# Residue replacements in a minibinder against acyl carrier protein

The target was a bacterial acyl carrier protein.

Target sequence: MTFKYIIYIVEGNFINNEHRVMDKLITKYNLIFEEIFKIKVTDENKSRLVYKKYSQWDSLAQMTLIQSIEETFRIMIPFDEMMCIDSYEHGLDYLTDKLK

Starting binder: SIDEVLRALNKAEKIMLRLLEFGKREMREVKEAIRVAEEAGAPEEEMEELRADKRNIEEQQRANAEAYKAFRPVKAAAEAIRAGQSSQ

Predicted structure:
């Protein structure tokens, strides 16, 4: 029983740590959008944050966004992968995969 | 400080160079889209939208190239100022 109980505690702490890491990631990611577009990211407006569909998200904003992501998360985004980040949702998916 | 100015100029330069490279990719892609649409026999309305896109990309490329051309002497002047400060 004691060994099995210790395993449950370790597994619970691992799951909680992953949730906290993801929450920090989403917070930083949202701040990038909020600073560049001067908005508050909400569950309602995420679907409208799409490259060249959202009026402020032009090519200049795209390169600014890419650079902000690279600086914030200390990664390098290859040129041929930059357009994987063509919406809020796709950019978040790309980022979570890159940081694994 | 001049070091802070140069750090900001270097960040701006990186964005401008990526924007110029991205414009080259956009041009390649719109040319291919036009070629494919012509082969598929797309309606003239659709072809005119693609040609308008191509014209917009060309204008953006020209504007971005002119902006970078104007940027270069500004950065060079900042580098010269820093070099003069180091010489004392």
């Amino acid at each position: 029983m004691t060994f099995k109980y210790i395993i449950y505690i370790v597994e619970g702490n691992f799951i909680n740590n992953e949730h906290r890491v993801m929450d920090k990631l989403i917070t930083k990611y949202n701040l990038i959008f909020e600073e560049i577009f001067k908005i508050k990211v909400t569950d309602e407006n995420k679907s409208r944050l799409v490259y060249k569909k959202y009026s402020q998200w032009d090519s200049l904003a795209q390169m600014t966004l890419i650079q902000s992501i690279e600086e914030t998360f200390r990664i390098m985004i290859p040129f041929d992968e930059m357009m994987c980040i063509d919406s809020y949702e796709h950019g978040l998916d790309y980022l979570t995969d890159k940081l694994k | 400080s001049i070091d802070e100015v140069l750090r900001a100029l270097n960040k701006a330069e990186k964005i401008m160079l990526r924007l110029l490279e991205f414009g080259k990719r956009e041009m390649r892609e719109v040319k291919e889209a036009i070629r494919v649409a012509e082969e598929a026999g797309a309606p003239e309305e659709e072809m005119e939208e693609l040609r308008a896109d191509k014209r917009n990309i060309e204008e953006q490329q020209r504007a971005n190239a002119e902006a970078y051309k104007a940027f270069r002497p500004v950065k060079a002047a900042a580098e010269a100022i820093r070099a003069g400060q180091s010489s004392q």

Every structure and effect reported here was computed from a model of the interface, not measured.

## Design 1: R18M + R25Q

With R18M + R25Q in the starting binder, predicted binding stayed about level. In the binder's first helix, R18 had lain against target M63 and M82 and formed a salt bridge with E70, while R25 rested on F79. Both charges were removed, and the binder docked differently: M18 met target V21, and Q25 grazed K28 and T72. The tie therefore said little about the original site. The starting binder remained the template, the best design so far on which the next was built.

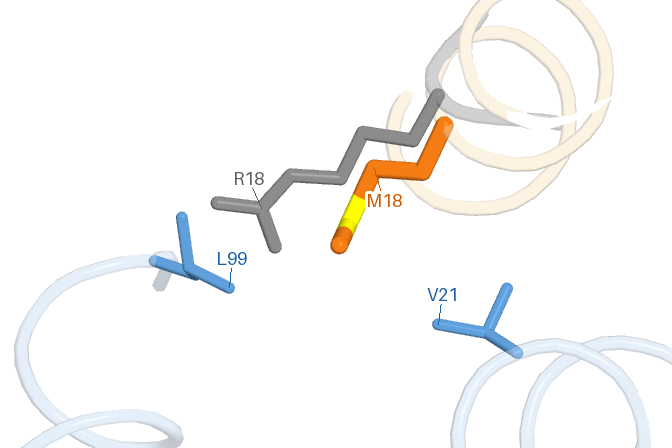
R18M near target V21 and L99, with the old binder laid onto the new pose (old side chain gray, new orange, target residues blue). In every panel, a dashed line is a polar contact in that particular model; the text follows the consensus of the predictions, so the two can differ.

## Design 2: E21V + E26Y

E21V + E26Y rendered the binder far less potent in the prediction. In the template, E21 had leaned on target F79 and E26 had just reached K52. No reliable docking emerged for the variant. A bulky, neutral tyrosine may have been a poor substitute for an acid near lysine, but the two replacements could not be judged separately.

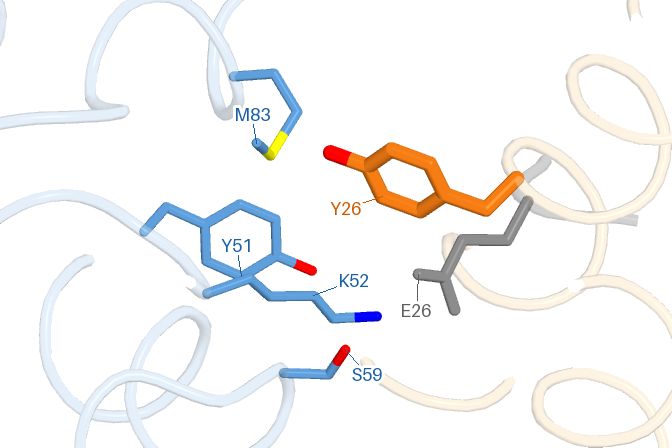
E26Y laid onto the template's pose, with target Y51, K52, S59 and M83.

## Design 3: R18V + R25T

Versus the template, R18V + R25T was predicted to bind far worse. The model could not place the binder with confidence. Valine and threonine are short, branch close to the backbone and favor helices less than arginine does. They probably could not span the gaps to target E70 and F79, and valine offered no charge for a salt bridge.

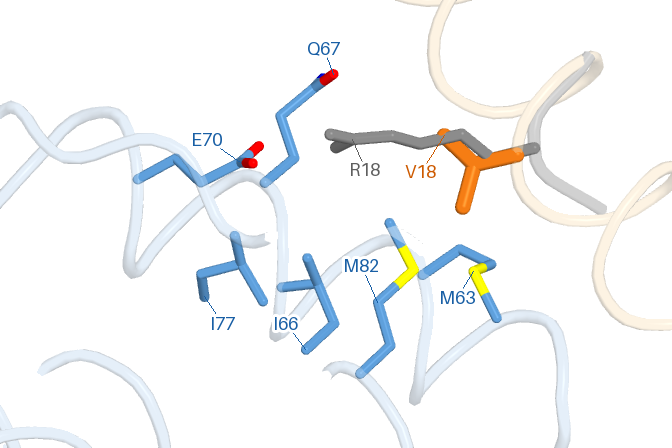
R18V laid onto the template's pose, with target M63, E70, M82 and neighbors.

## Design 4: K14E + I15L

When K14E + I15L was introduced, computed binding fell sharply. Binder K14 had lain along target Q67 and paired with E70, and I15 had sat against M63, T64 and Q67. The variant had no dependable pose. Reversing the charge beside E70 plausibly turned attraction into repulsion, although leucine's different shape may also have mattered.

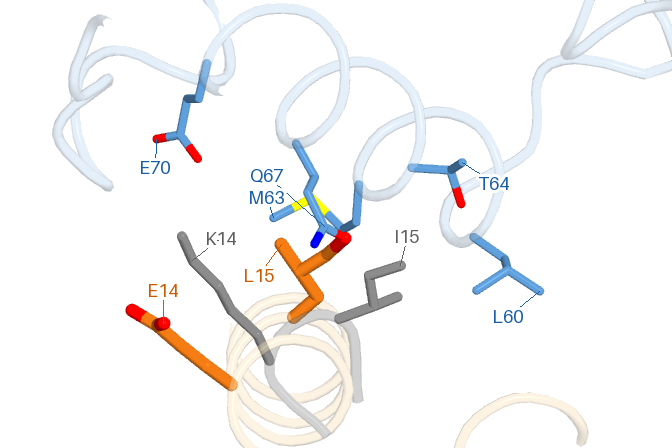
K14E and I15L with target L60, M63, T64, Q67 and E70.

## Design 5: I15S + L19E

I15S + L19E left the binder much less potent, by prediction, than the template. Binder I15 and L19, one helical turn apart, had together covered target S59, L60, M63, T64 and Q67. With both made polar, the docking became uncertain. Serine presumably covered too little surface, and glutamate would have been costly to bury against leucine and methionine.

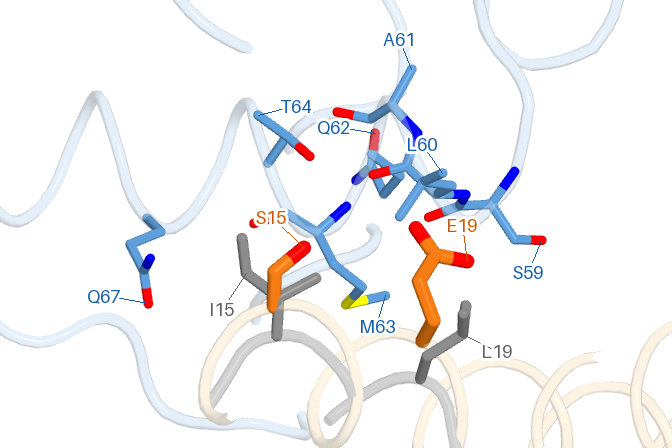
I15S and L19E laid onto the template's pose, with target S59 through T64 and Q67.

## Design 6: E21V + G84A

Against the template, E21V + G84A was predicted to bind better. Binder V21 touched target F79, as the glutamate had, now with a wholly nonpolar side chain. Position 84, in the second helix, had no lasting target contact before or after, though alanine may have steadied that helix. Neither replacement could be credited alone, but valine's tolerance here cast suspicion on E26Y in design 2. This design became the template.

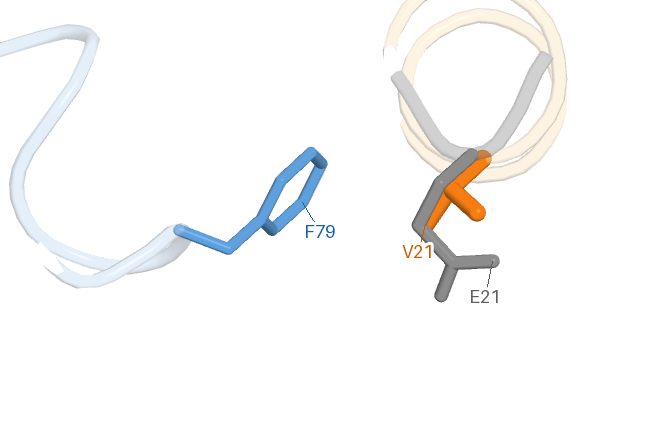
E21V beside target F79.

## Design 7: V21L + R25W

With V21L + R25W, predicted binding dropped steeply. Binder V21 and R25 had both rested on target F79, and the variant yielded no trustworthy complex. Enlarging two neighbors at once may have crowded that ring, but this did not show that either residue was unsuitable alone.

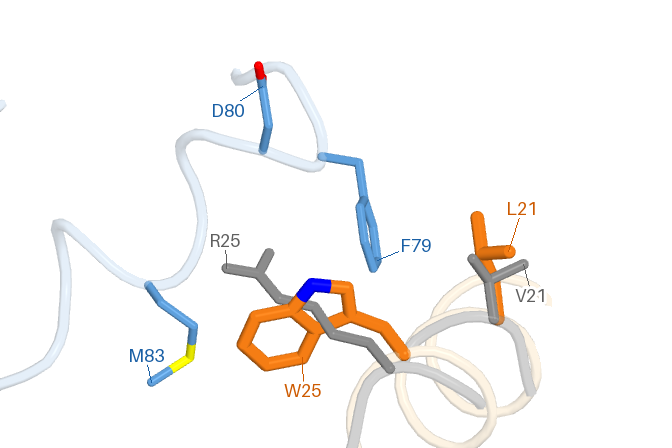
V21L and R25W with target F79, D80 and M83.

## Design 8: R18F + R25H

R18F + R25H made the binder far less potent in the model, which found no convincing placement for it. A phenyl ring might have suited target M63 and M82, but it could not replace binder R18's salt bridge to E70. Histidine also offered less reach toward F79 than R25 had.

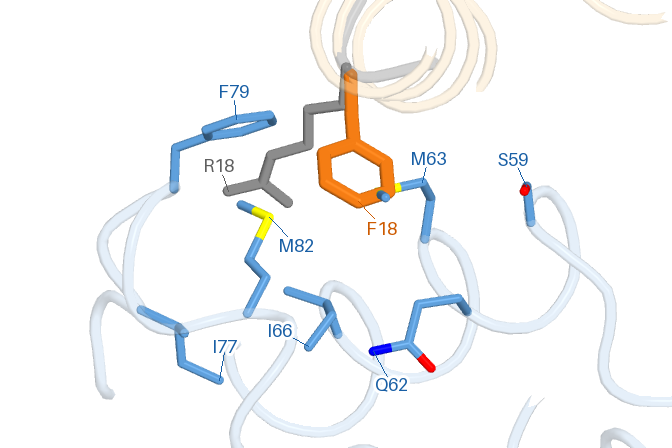
R18F laid onto the template's pose, with target M63, F79, M82 and neighbors.

## Design 9: R18K + R25Q

Compared with the template, R18K + R25Q was expected to bind far worse. Its docking was unresolved, even though lysine preserved the positive charge that had faced target E70. Arginine's longer reach and broad hydrogen-bonding tip may have been needed at this site. Alternatively, losing binder R25 from target F79 may have done the damage.

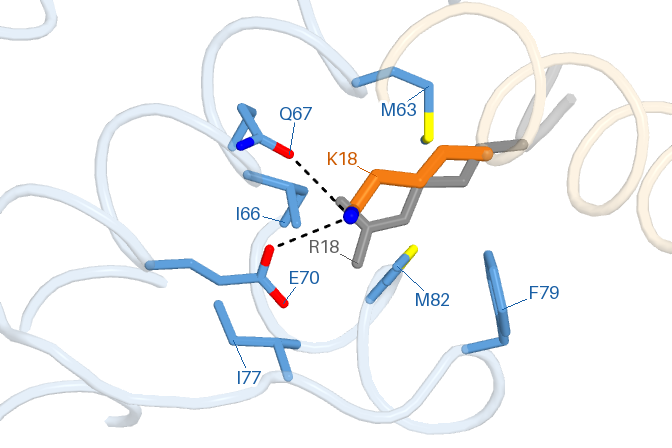
R18K with target M63, E70, I77, M82 and neighbors.

## Design 10: K11R + K14R

When K11R + K14R was made, predicted binding went up. In the template, binder K11 had a salt bridge to target E71, and K14 only brushed Q67 and E70. R11 kept that bridge, lay against Q67 and E71, and hydrogen-bonded to S68. R14 settled on Q67 and bridged to E70.

Arginine's flat guanidinium group can donate several hydrogen bonds while stacking on nearby side chains, which likely suited this acidic, polar stretch of target helix. Both replacements were carried forward.

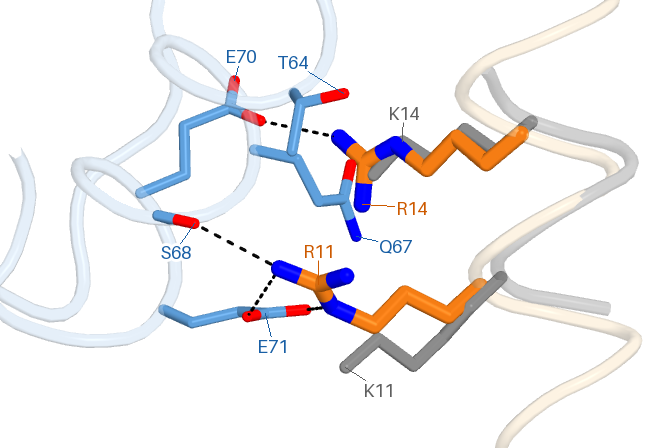
K11R and K14R with target T64, Q67, S68, E70 and E71.

## Design 11: V21E + G23L

V21E + G23L rendered the binder more potent in the prediction. The restored E21 still touched target F79, and L23 only skimmed S59, where glycine had made no lasting contact. The larger changes lay elsewhere. Binder E26 gained hydrogen bonds to target Y51 and S59, while R18 left M63 and gained one to the backbone of I77.

Replacing a flexible glycine may have firmed up the first helix and positioned these side chains, though the reversion could have contributed. This became the template, with A84, R11 and R14 retained.

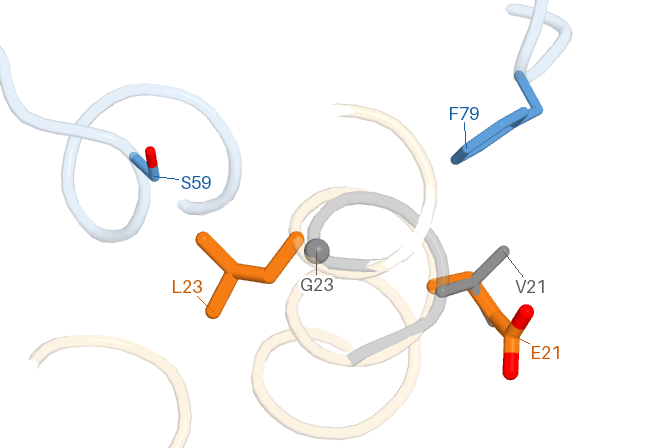
V21E and G23L with target S59 and F79.

## Design 12: I15R + F22M

Versus the template, I15R + F22M was predicted to bind much worse, and no firm pose was found. Binder F22 had nestled among target Y51, S59, M63, F79 and M83, and flexible methionine probably filled that largely hydrophobic site less well than a rigid ring. Arginine also put a long, charged side chain where compact I15 had met target Q67.

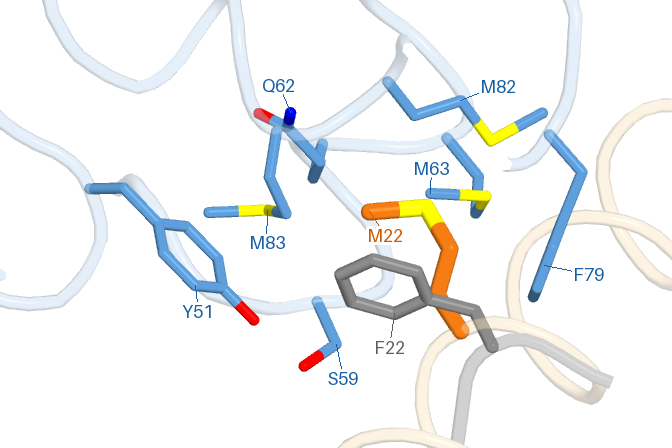
F22M laid onto the template's pose, with target Y51, S59, M63, F79, M83 and neighbors.

## Design 13: R14H + E21D

With R14H + E21D, modelled binding stayed roughly where it was. Binder H14 kept arginine's hydrogen bond and close contact with target Q67 but lacked the salt bridge to E70. D21 still reached F79, while R18 lost its bond to the I77 backbone. Those two lost links thus appeared dispensable in this setting. The template was unchanged.

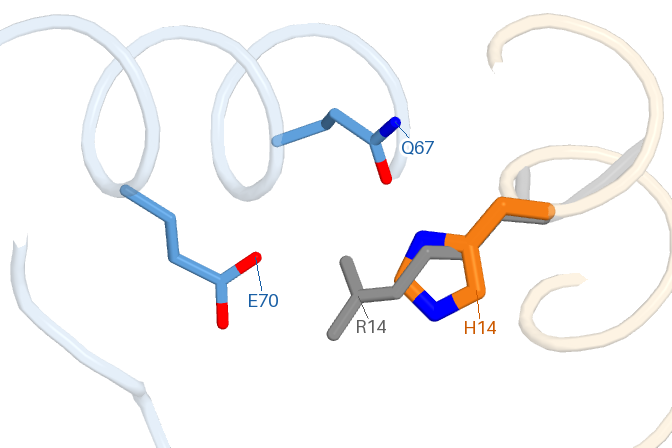
R14H with target Q67 and E70.

## Design 14: E26Y + Q60Y

E26Y + Q60Y left the binder far less potent by computation. Binder E26 had hydrogen-bonded to target Y51 and S59 and paired with K52. Q60, on the second helix, had bonded to both the side chain and backbone of S59. The variant shifted to another pose, with Y26 on target M63, F79 and M82, and Y60 on target L60 and M63. The new hydrophobic contacts apparently did not repay the lost polar network.

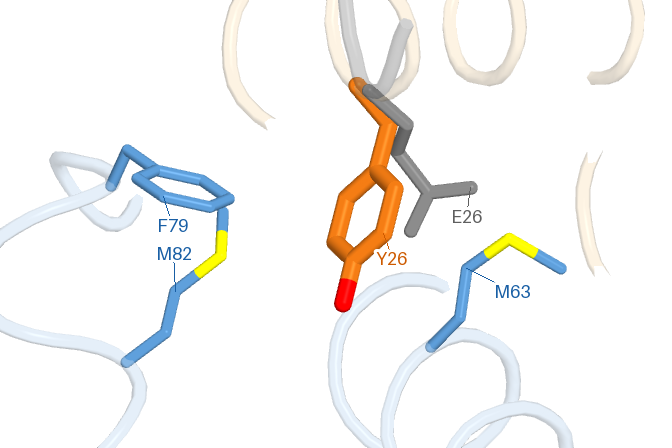
E26Y with target M63, F79 and M82, the old binder laid onto the new pose.

## Design 15: F22L + Q60F

Relative to the template, F22L + Q60F was expected to bind far worse. The binder relocated: L22 just touched target N17, and F60 lay against N16, N17 and R20. Leucine offered less surface than F22 had presented to the site around target M63 and F79, and phenylalanine could not make Q60's hydrogen bonds to target S59. Either loss might have dislodged the binder.

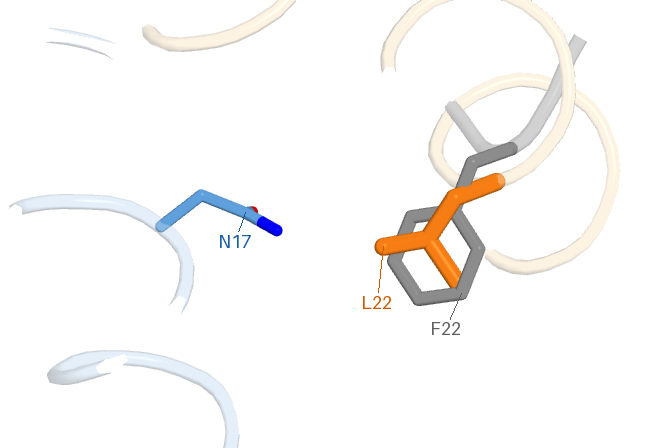
F22L near target N17, the old binder laid onto the new pose.

## Design 16: L19M + L23Y

When L19M + L23Y was introduced, predicted binding declined greatly. Locally little looked amiss, since binder M19 kept leucine's contacts with target S59, L60 and M63, and Y23 added a hydrogen bond to S59. However, binder F22 lost target Y51 and F79, and R18 exchanged a hydrogen bond with Q67 for contact with M63. The new side chains may have nudged the helix enough to loosen F22.

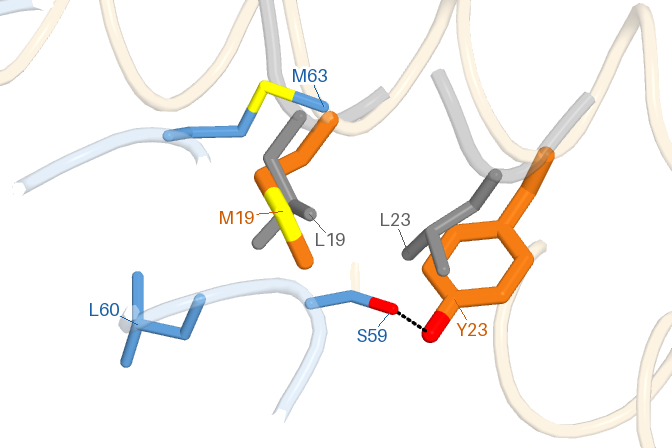
L19M and L23Y with target S59, L60 and M63.

## Design 17: R18A + Q60E

R18A + Q60E rendered the binder much less potent in the model, leaving its position in doubt. Binder R18 had tied together target Q67, E70 and the I77 backbone, which alanine's methyl group could not do. Glutamate kept Q60's shape but removed its side-chain hydrogen-bond donor near target S59 and added a charge. Both sides of the interface may have suffered.

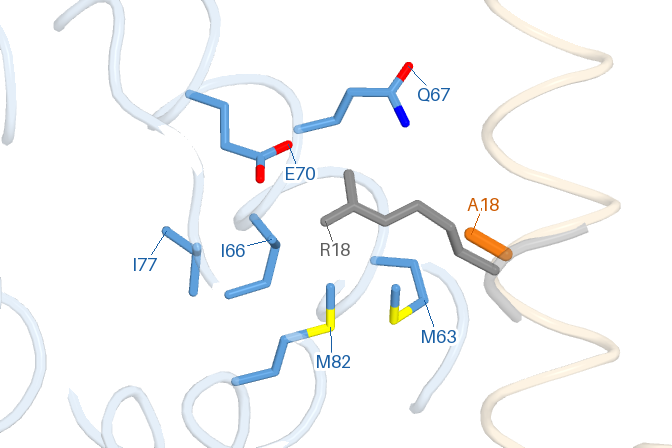
R18A with target Q67, E70, I77 and neighbors.

## Design 18: E21L + L23F

Versus the template, E21L + L23F was predicted to bind far worse. Binder L21 still touched target F79, and F23 pressed more fully on S59. Binder R11 gained a backbone hydrogen bond to target Q67, and R18 regained M63. But R18 lost its bonds to Q67 and the I77 backbone, and Q60 lost its bond to the S59 backbone.

As in design 16, a ring at position 23 accompanied losses elsewhere, suggesting too much bulk near target S59. Leucine at 21, shared with design 7, was also suspect.

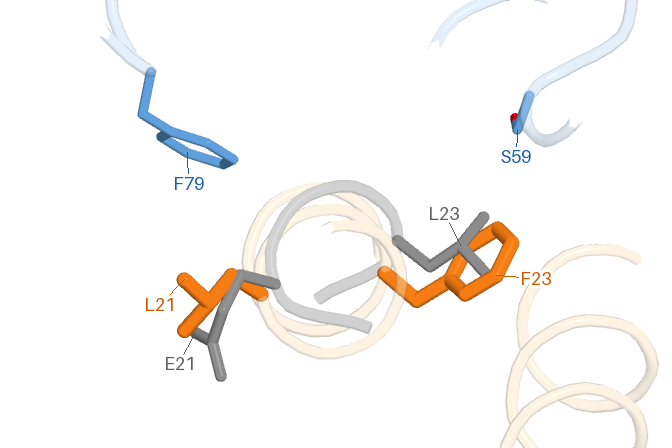
E21L and L23F with target S59 and F79.

## Design 19: R25W + D53E

With R25W + D53E, predicted binding rose. Binder R25 had touched only target F79, whereas W25 covered both F79 and M83, and E21 withdrew from F79. On the second helix, D53 had made no lasting contact, but E53, one methylene longer, formed a salt bridge with target K52.

The broad indole probably suited this hydrophobic patch, although the added salt bridge could equally explain the gain. The contrast with design 7 suggested that tryptophan's fit depended on its surroundings, perhaps on position 21. Both replacements were kept.

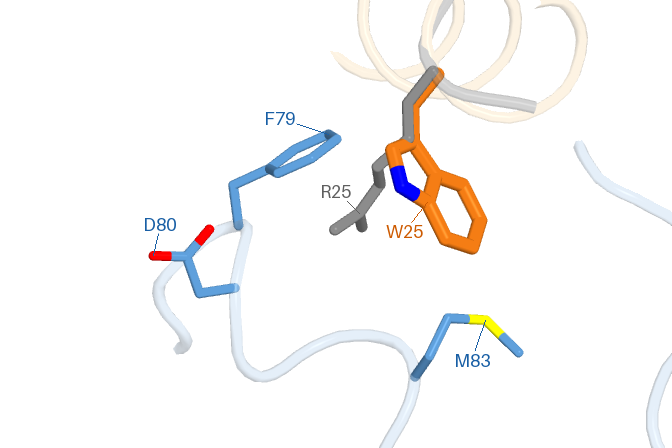
R25W with target F79, D80 and M83.

## The final binder

Design 19 was the best overall, with a confidently modelled interface and far better predicted binding than the start. It carried K11R + K14R + G23L + R25W + D53E + G84A.

Final sequence: SIDEVLRALNRAERIMLRLLEFLKWEMREVKEAIRVAEEAGAPEEEMEELRAEKRNIEEQQRANAEAYKAFRPVKAAAEAIRAAQSSQ

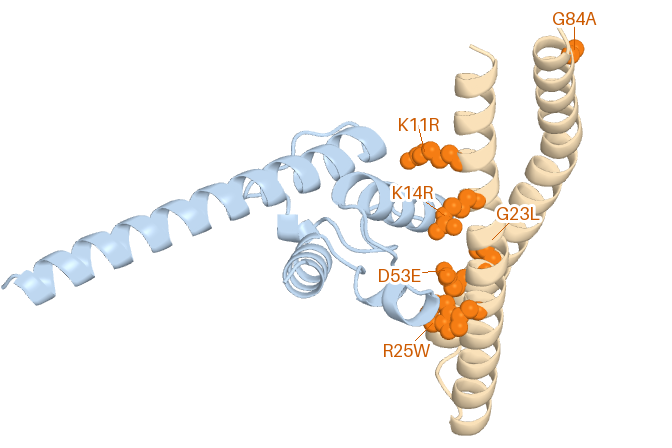
The whole final complex, with the target pale blue, the binder pale orange and side chains differing from the start as orange spheres.

## What the target wanted

The predictions favored a hydrophobic center between two charged flanks. Because replacements came in pairs, the preferences at single positions remained inferences.

In the center, the favored binder placed L19 on target S59, L60 and M63, an aromatic F22 among Y51, M63, F79 and M83, and a broad W25 over F79 and M83. Compact I15 rested alongside on target Q67.

On one flank, target Q67, S68, E70 and E71 favored long, positive hydrogen-bond donors: arginines at binder positions 11, 14 and 18, with histidine tolerated at 14. On the other, target K52 favored glutamates at binder 26 and 53, while E26 also bonded to target Y51 and S59, and binder Q60 to S59. Leucine at binder 23 and alanine at 84 may have helped by supporting the helices.

The predictions argued against an acid at binder 14, polar or charged residues at 15 and 19, losing the ring at 22, leucine at 21, and aromatics at 23, 26 or 60. No design that replaced R18 confidently kept the original pose. Added contacts at a replaced residue were not enough when the surrounding interface lost its own.